A leucine on a helix of the target, a putative ArsR family transcriptional regulator from Actinomycetes, lies where the two helices of a 78-residue minibinder come together. Every structure and every effect on binding described here is computed by a predictive model, not measured.

Target sequence: MRTLPQPHPQDFDLATVLHALGDPVRLQLLRLLAADGETTCSPEGLAVPRSTLSNHWRILREAGITSTRTSGRTRLVTLRRTELDARFPHLLDAVLTAPPAVRRETTDEPSPFEANPATVSDPRTTLAP

Starting binder: SDDMSLEELEQTYEKIKAVKERSAEDAAAYIEELRRGRAEDSSMTEEEAVAQSRSVMELFDRVLEELEERIRAKRAAQ

Predicted complex (target, then binder):
């Protein structure tokens, strides 16, 4: 598997990250990642055109919020939570805690990958002093 | 925590303010689609989308307020 191009954490830009987080569809994608740990690029339950969905994933990847690994036709997306939290403490949690997690039941294709339960819940304090 | 210049702080403030305005527009459009029943029952209710939008706007406001404080401090140091 190879990782698609993504910024180094030292190059994360706050305005770019906030732009990526400021879209309802992208937040739904991130909630799926937070709940499942890893997902394909074609999750079910989202009523968006396929080309629009691809652009949303690109915006998240280029902001440094997600990482995409590929092997042939398989594309797996993970949340770069540890790196993002290290650079912008509490930012991701501030946008992901308001509504309930999105429930995800099926995909259009069978996924041989399961959600990674290794994600650790470490709530951080506020962003502001 | 970089020591940004006054000009850099002001430019960042304006960029984030523009991003906030675009985010509010996108949220309003999405909530309207939920009201029309165009979004299925699989993802998010209207009430959940409103709460999410509020949380996102509050995050933007906190960042903008912090930038305002830093701008004020830089101007006072002149």
């Amino acid at each position: 598997m190879r990782t698609l191009p993504q910024p180094h954490p030292q190059d994360f830009d706050l305005a770019t990250v906030l732009h990526a987080l400021g879209d309802p569809v992208r937040l739904q994608l991130l909630r799926l990642l937070a709940a499942d740990g890893e997902t394909t690029c074609s999750p079910e339950g989202l009523a968006v055109p396929r080309s629009t969905l691809s652009n949303h994933w690109r915006i998240l990847r280029e902001a440094g919020i997600t990482s995409t690994r590929t092997s042939g036709r398989t594309r797996l997306v993970t949340l770069r939570r540890t790196e993002l939290d290290a650079r912008f403490p509490h930012l991701l949690d501030a946008v992901l805690t308001a509504p309930p997690a999105v429930r995800r039941e099926t995909t259009d294709e069978p996924s041989p990958f399961e959600a990674n339960p290794a994600t650790v819940s470490d709530p951080r304090t506020t962003l502001a002093p | 925590s970089d020591d940004m210049s006054l000009e850099e702080l002001e430019q960042t403030y304006e960029k984030i303010k523009a991003v906030k305005e675009r985010s509010a527009e996108d949220a309003a459009a999405y909530i309207e689609e939920l009201r029309r029943g165009r979004a299925e029952d699989s993802s998010m209710t209207e009430e959940e989308a409103v709460a999410q939008s509020r949380s996102v706007m509050e995050l933007f406001d906190r960042v903008l307020e912090e930038l305002e404080e830093r701008i004020r401090a830089k101007r006072a140091a002149q």

That leucine is target L18, and the binder's I16, L59, F60 and V63 gather around it. Below, residues belong to the binder unless marked as the target's. Each step edits the incumbent, the best design so far, and is compared with it.

## Step 1: I16W/E48W

With I16W/E48W, the modelled interaction gets much weaker, and the starting design stays. On helix 1, I16 fits against target L14, A15 and L18, while E48 on helix 2 has no steady contact. The variant cannot be placed reliably. An indole may be too bulky at position 16, though the edits are not tested separately.

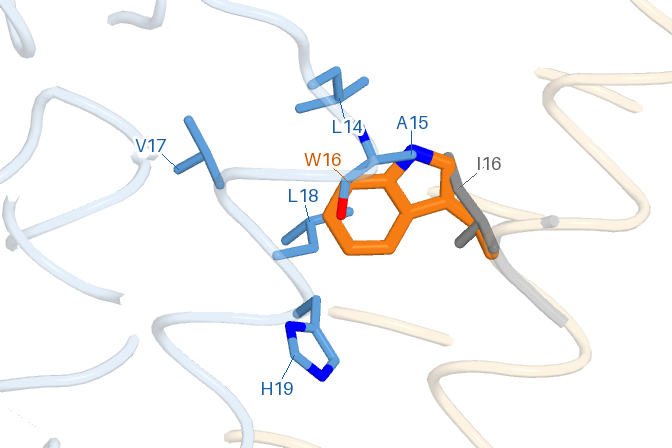
I16W laid onto the earlier pose near target L14, A15 and L18, with the old side chain gray, the new one orange and target residues blue. Here and below, any dashes link polar atoms that lie close in one sampled model; only those that persist from model to model count as bonds in the text.

## Step 2: V56L

V56L is predicted to be neutral and is not kept. This helix 2 side chain trades target V95 for target G22 as the pose shifts, and L59 loses touch with target L18. The longer side chain seems to redistribute the packing without improving it.

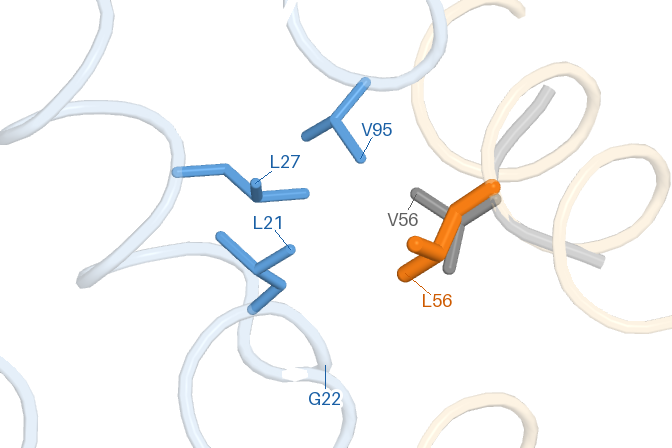
V56L beside target L21, G22, L27 and V95.

## Step 3: D26V/E48D

The calculation strongly disfavors D26V/E48D. D26, on helix 1, lies near the like charge of target D23, and E48 has no steady partner. Removing a repulsion might be expected to help, but the variant has no reliable pose, and the contacts do not explain why.

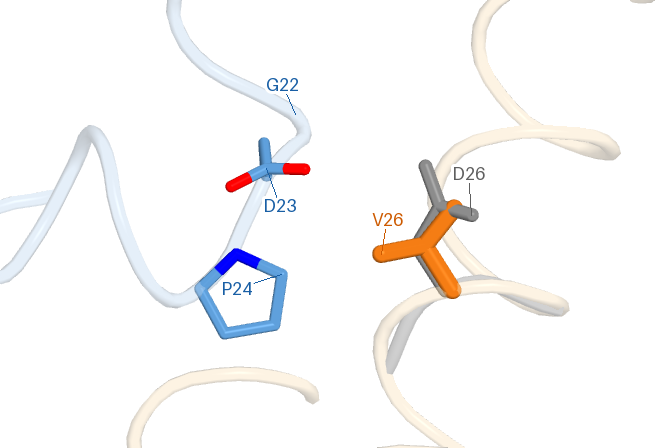
D26V laid onto the earlier pose beside target G22, D23 and P24.

## Step 4: R22E/S55V

R22E/S55V scores far above the starting design and becomes the incumbent. On helix 1, R22 has no steady contact, whereas E22 hydrogen-bonds to target H19. On helix 2, V55 gives up the serine's hydrogen bond to the backbone of target A94 and only grazes target A94 and V95. A carboxylate suits a histidine partner, and valine suits nonpolar neighbors, so either edit or both could account for the gain.

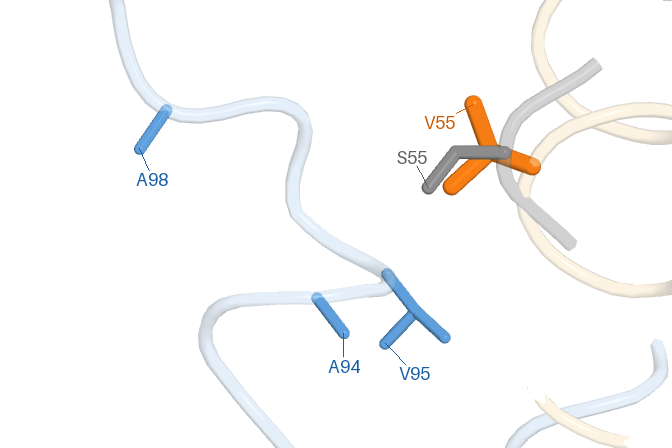
S55V beside target A94, V95 and A98.

## Step 5: E40P

E40P scores level with the incumbent, which stays. The loop glutamate has no lasting contact, and proline only brushes target A47 and V48 in a shifted pose, apparently too lightly to matter.

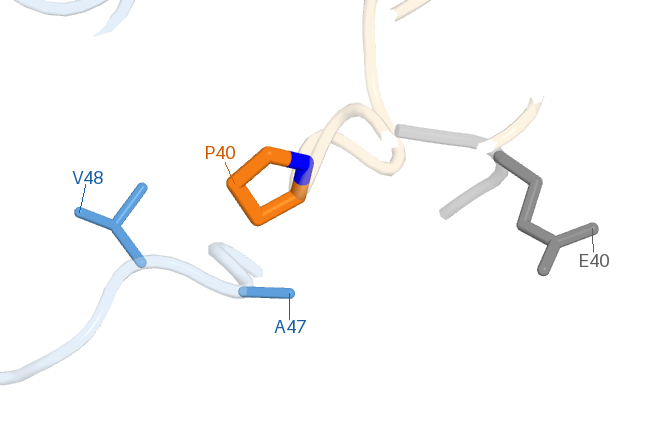
E40P near target A47 and V48, with the old binder laid onto the new pose.

## Step 6: E22I/S23V

E22I/S23V is predicted to be highly deleterious. The hydrogen bonds from E22 to target H19 and from S23 to the backbone of target G22 both disappear. The binder adopts a different pose, with I22 against target P99 and A101, and V23 against target A94 and V95. The polar pair probably helps hold helix 1 in register, although the share of each residue is unresolved.

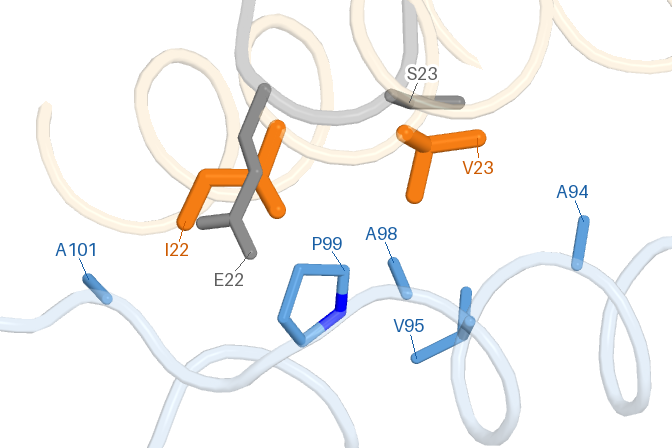
E22I/S23V near target A94, V95, P99 and A101, with the old binder laid onto the new pose.

## Step 7: I16L

I16L makes the modelled interaction much weaker. Leucine still meets target A15 and L18, but the contact with target L14 is lost and the pose shifts. The two side chains are isomers of similar hydrophobicity, so this patch appears to select for shape, favoring the branch close to the backbone that isoleucine provides.

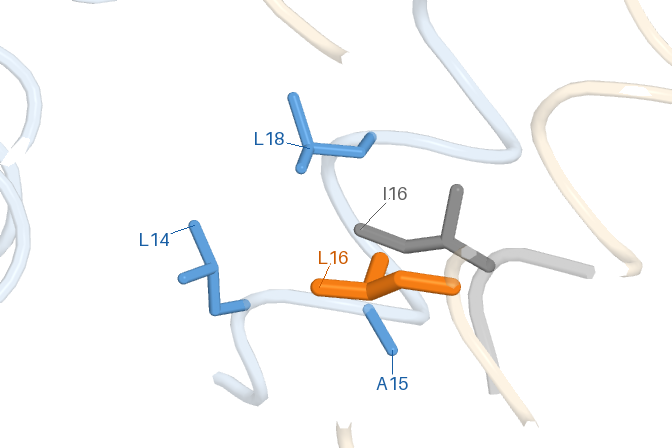
I16L beside target L14, A15 and L18.

## Step 8: Q52L

The calculation is indifferent to Q52L, and the glutamine on helix 2 is retained. Leucine preserves the contact with target L27 but cannot hydrogen-bond to target R31. As the pose shifts, S23 and Y30 lose their hydrogen bonds to target G22 and Q28. In exchange, A27 and M44 reach target P24, E48 meets target A101, and D26 moves away from target D23. These losses and gains plausibly cancel.

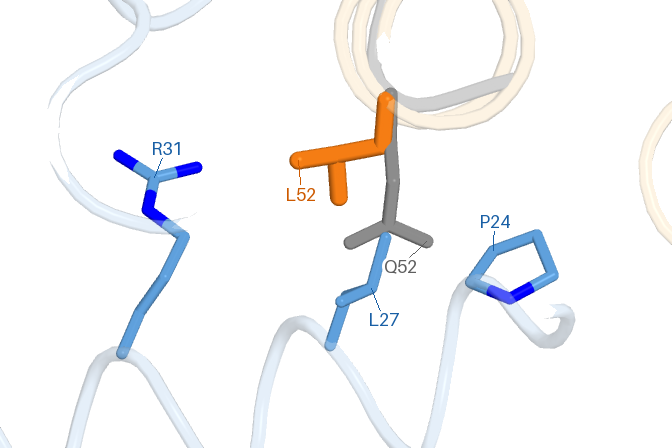
Q52L near target P24, L27 and R31, with the old binder laid onto the new pose.

## Step 9: S1H/L67W

S1H/L67W leaves the modelled interaction essentially unchanged and is set aside. Neither residue at position 1 engages the target steadily. On helix 2, W67 reaches target L14, which L67 does not, but the pose shifts and V63 parts from target L18. One nonpolar contact seems simply to replace another.

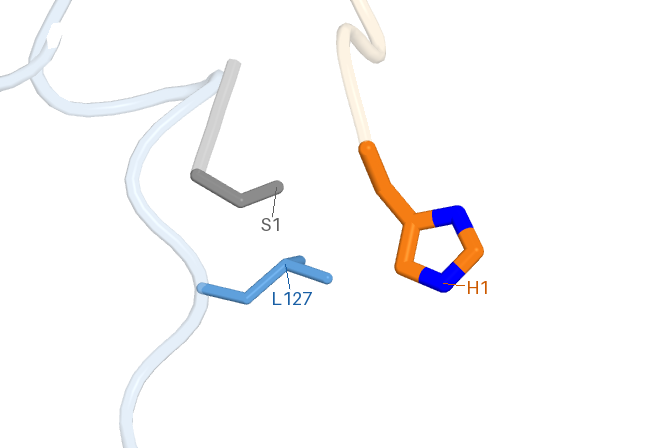
S1H near target L127, with the old binder laid onto the new pose.

## Step 10: Y30F/V56L

Y30F/V56L scores below the incumbent. On helix 1, F30 still rests on target P24 but lacks the tyrosine's contact with target V25 and its hydrogen bond to target Q28. L56 presses on target G22 and V95, which valine only skims. Since V56L alone is neutral in step 2, suspicion falls on the missing hydroxyl, though that test uses an earlier incumbent.

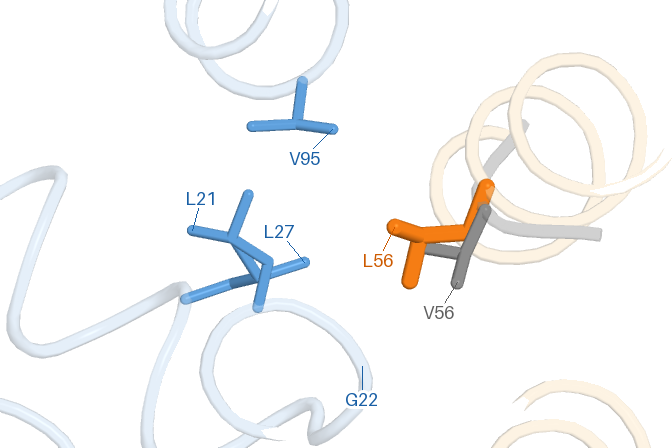
V56L among target L21, G22, L27 and V95.

## Step 11: I16L/V19A

I16L/V19A is heavily disfavored by the calculation. Position 16 again loses target L14, and one turn along the helix, A19 keeps target H19 but no longer reaches target L18. E22 gains packing against target H19, while Q52 loses its hydrogen bond to target R31. I16L is very costly by itself, so the effect of V19A cannot be read from this result.

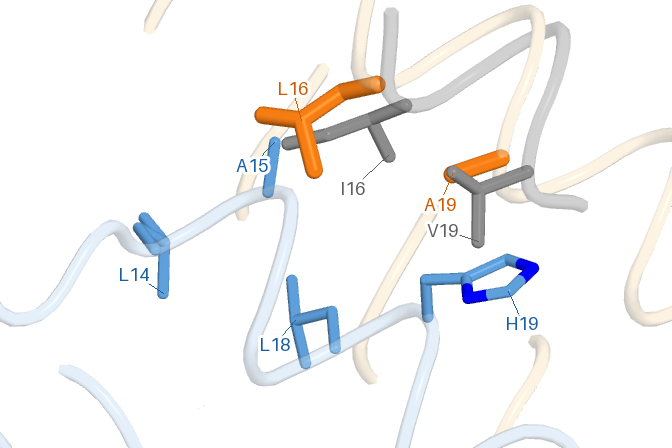
I16L/V19A beside target L14, A15, L18 and H19.

## Step 12: L59W/L67Y

L59W/L67Y scores far below the incumbent. L59 nestles against target L18 and L91, L67 has no steady contact, and the variant yields no dependable pose. Position 67 accepts tryptophan in step 9, so crowding at position 59 is the likelier cause, though it is not isolated.

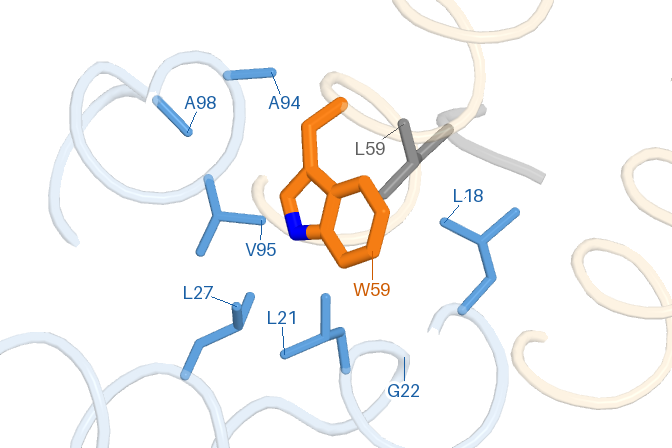
L59W among target L18, L21, G22, L27 and V95.

## Step 13: Y30N

Under Y30N, the modelled interaction weakens sharply. Tyrosine covers target P24 and V25 and hydrogen-bonds to target Q28, whereas asparagine holds on to none of them. The pose shifts, bringing M44 onto target P24 and D26 away from target D23, and breaking the bonds from E22 to target H19 and from Q52 to target R31. A short amide apparently cannot replace the ring's reach and surface.

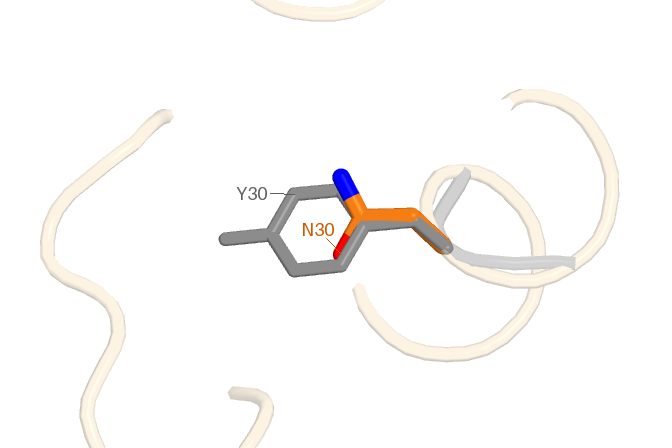
Y30N with the old binder laid onto the new pose and no target residue close enough to draw.

## Step 14: A27H

A27H is predicted to be beneficial and joins R22E/S55V in the incumbent. Alanine at this helix 1 position scarcely reaches target P24. Histidine lies against that proline and hydrogen-bonds to the backbone of target G22, where the absence of a side chain may ease access. These gains seem to outweigh the lost contact between Y30 and target V25.

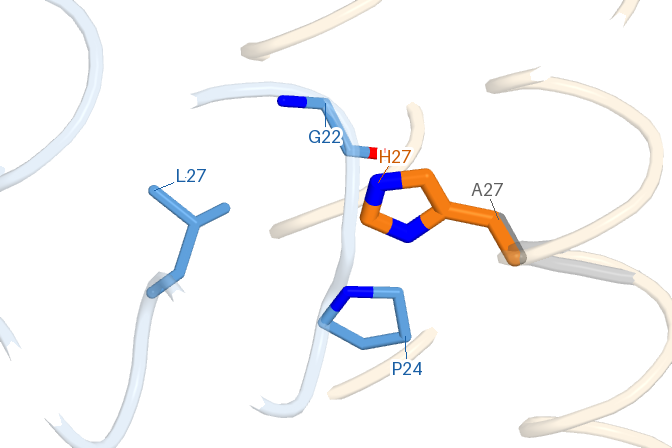
A27H near target G22, P24 and L27, with the old binder laid onto the new pose.

## Step 15: F60M

F60M scores about the same as the incumbent and is not adopted. Both side chains reach from helix 2 to target L18, which suggests that this contact does not require an aromatic ring.

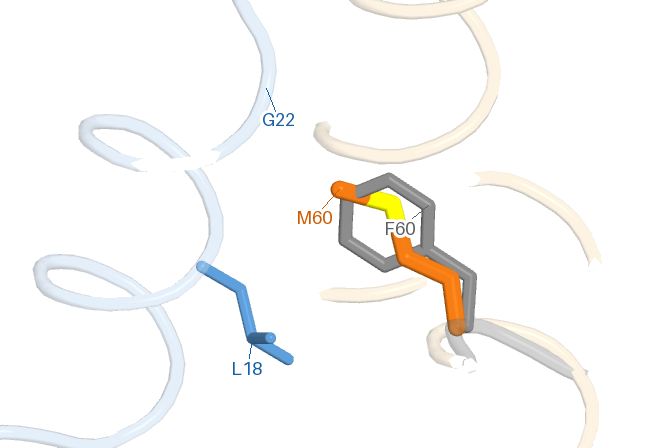
F60M beside target L18 and G22.

## Step 16: E40K

The charge reversal E40K is predicted to be neutral, so glutamate stays. E40 lightly touches target A47, and lysine finds no steady partner. Charge appears to matter little at this loop position.

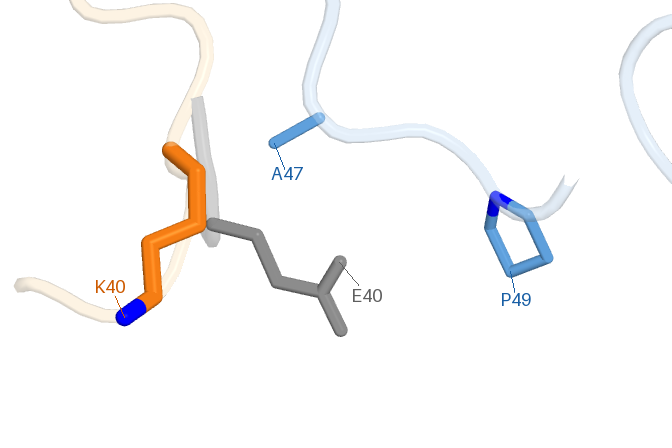
E40K near target A47 and P49.

## Step 17: D41G

D41G is neither favored nor disfavored by the calculation, and the incumbent stands. The loop aspartate grazes target G45 and A47. Glycine adds only faint contacts with target Q28 and L46, consistent with a loop at the margin of the interface.

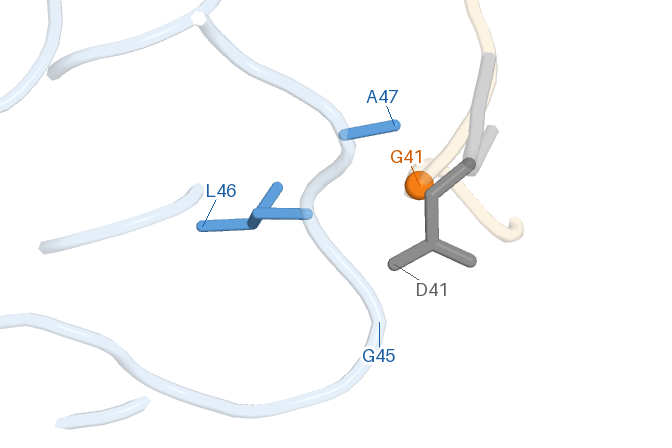
D41G near target G45, L46 and A47, with the old binder laid onto the new pose.

## What the target asks of a binder

The best design overall carries R22E/A27H/S55V. It scores far above the start, and its interface is predicted with confidence.

Final binder: SDDMSLEELEQTYEKIKAVKEESAEDHAAYIEELRRGRAEDSSMTEEEAVAQSRVVMELFDRVLEELEERIRAKRAAQ

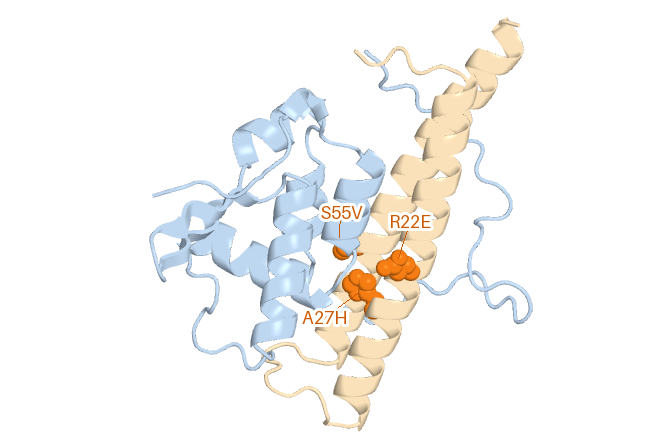
The final complex, with the target pale blue, the binder pale orange and the side chains that differ from the start as orange spheres.

The predictions favor a closely fitted nonpolar cluster around target L18, made of I16, V19, L59, F60 and V63. Position 16 prefers isoleucine even over leucine, whereas position 60 accepts methionine. Further along helix 1, they favor side chains that hydrogen-bond: E22 to target H19, and S23 and H27 to the backbone of target G22. Rings with a polar group suit positions 27 and 30, where histidine and tyrosine both lie against target P24 and the tyrosine also reaches target Q28.

On helix 2, V55 ends up against target A98 and P99, although its predicted benefit is known only together with E22. Q52 meets target L27 and R31, but leucine does about as well there, and the edits at loop positions 40 and 41 change little.

The predictions argue against shortening Y30 to asparagine or making positions 22 and 23 both nonpolar. On the less direct evidence of paired edits, they also discourage tryptophan at 16 or 59, phenylalanine at 30, and valine at 26, despite the like charge that D26 faces.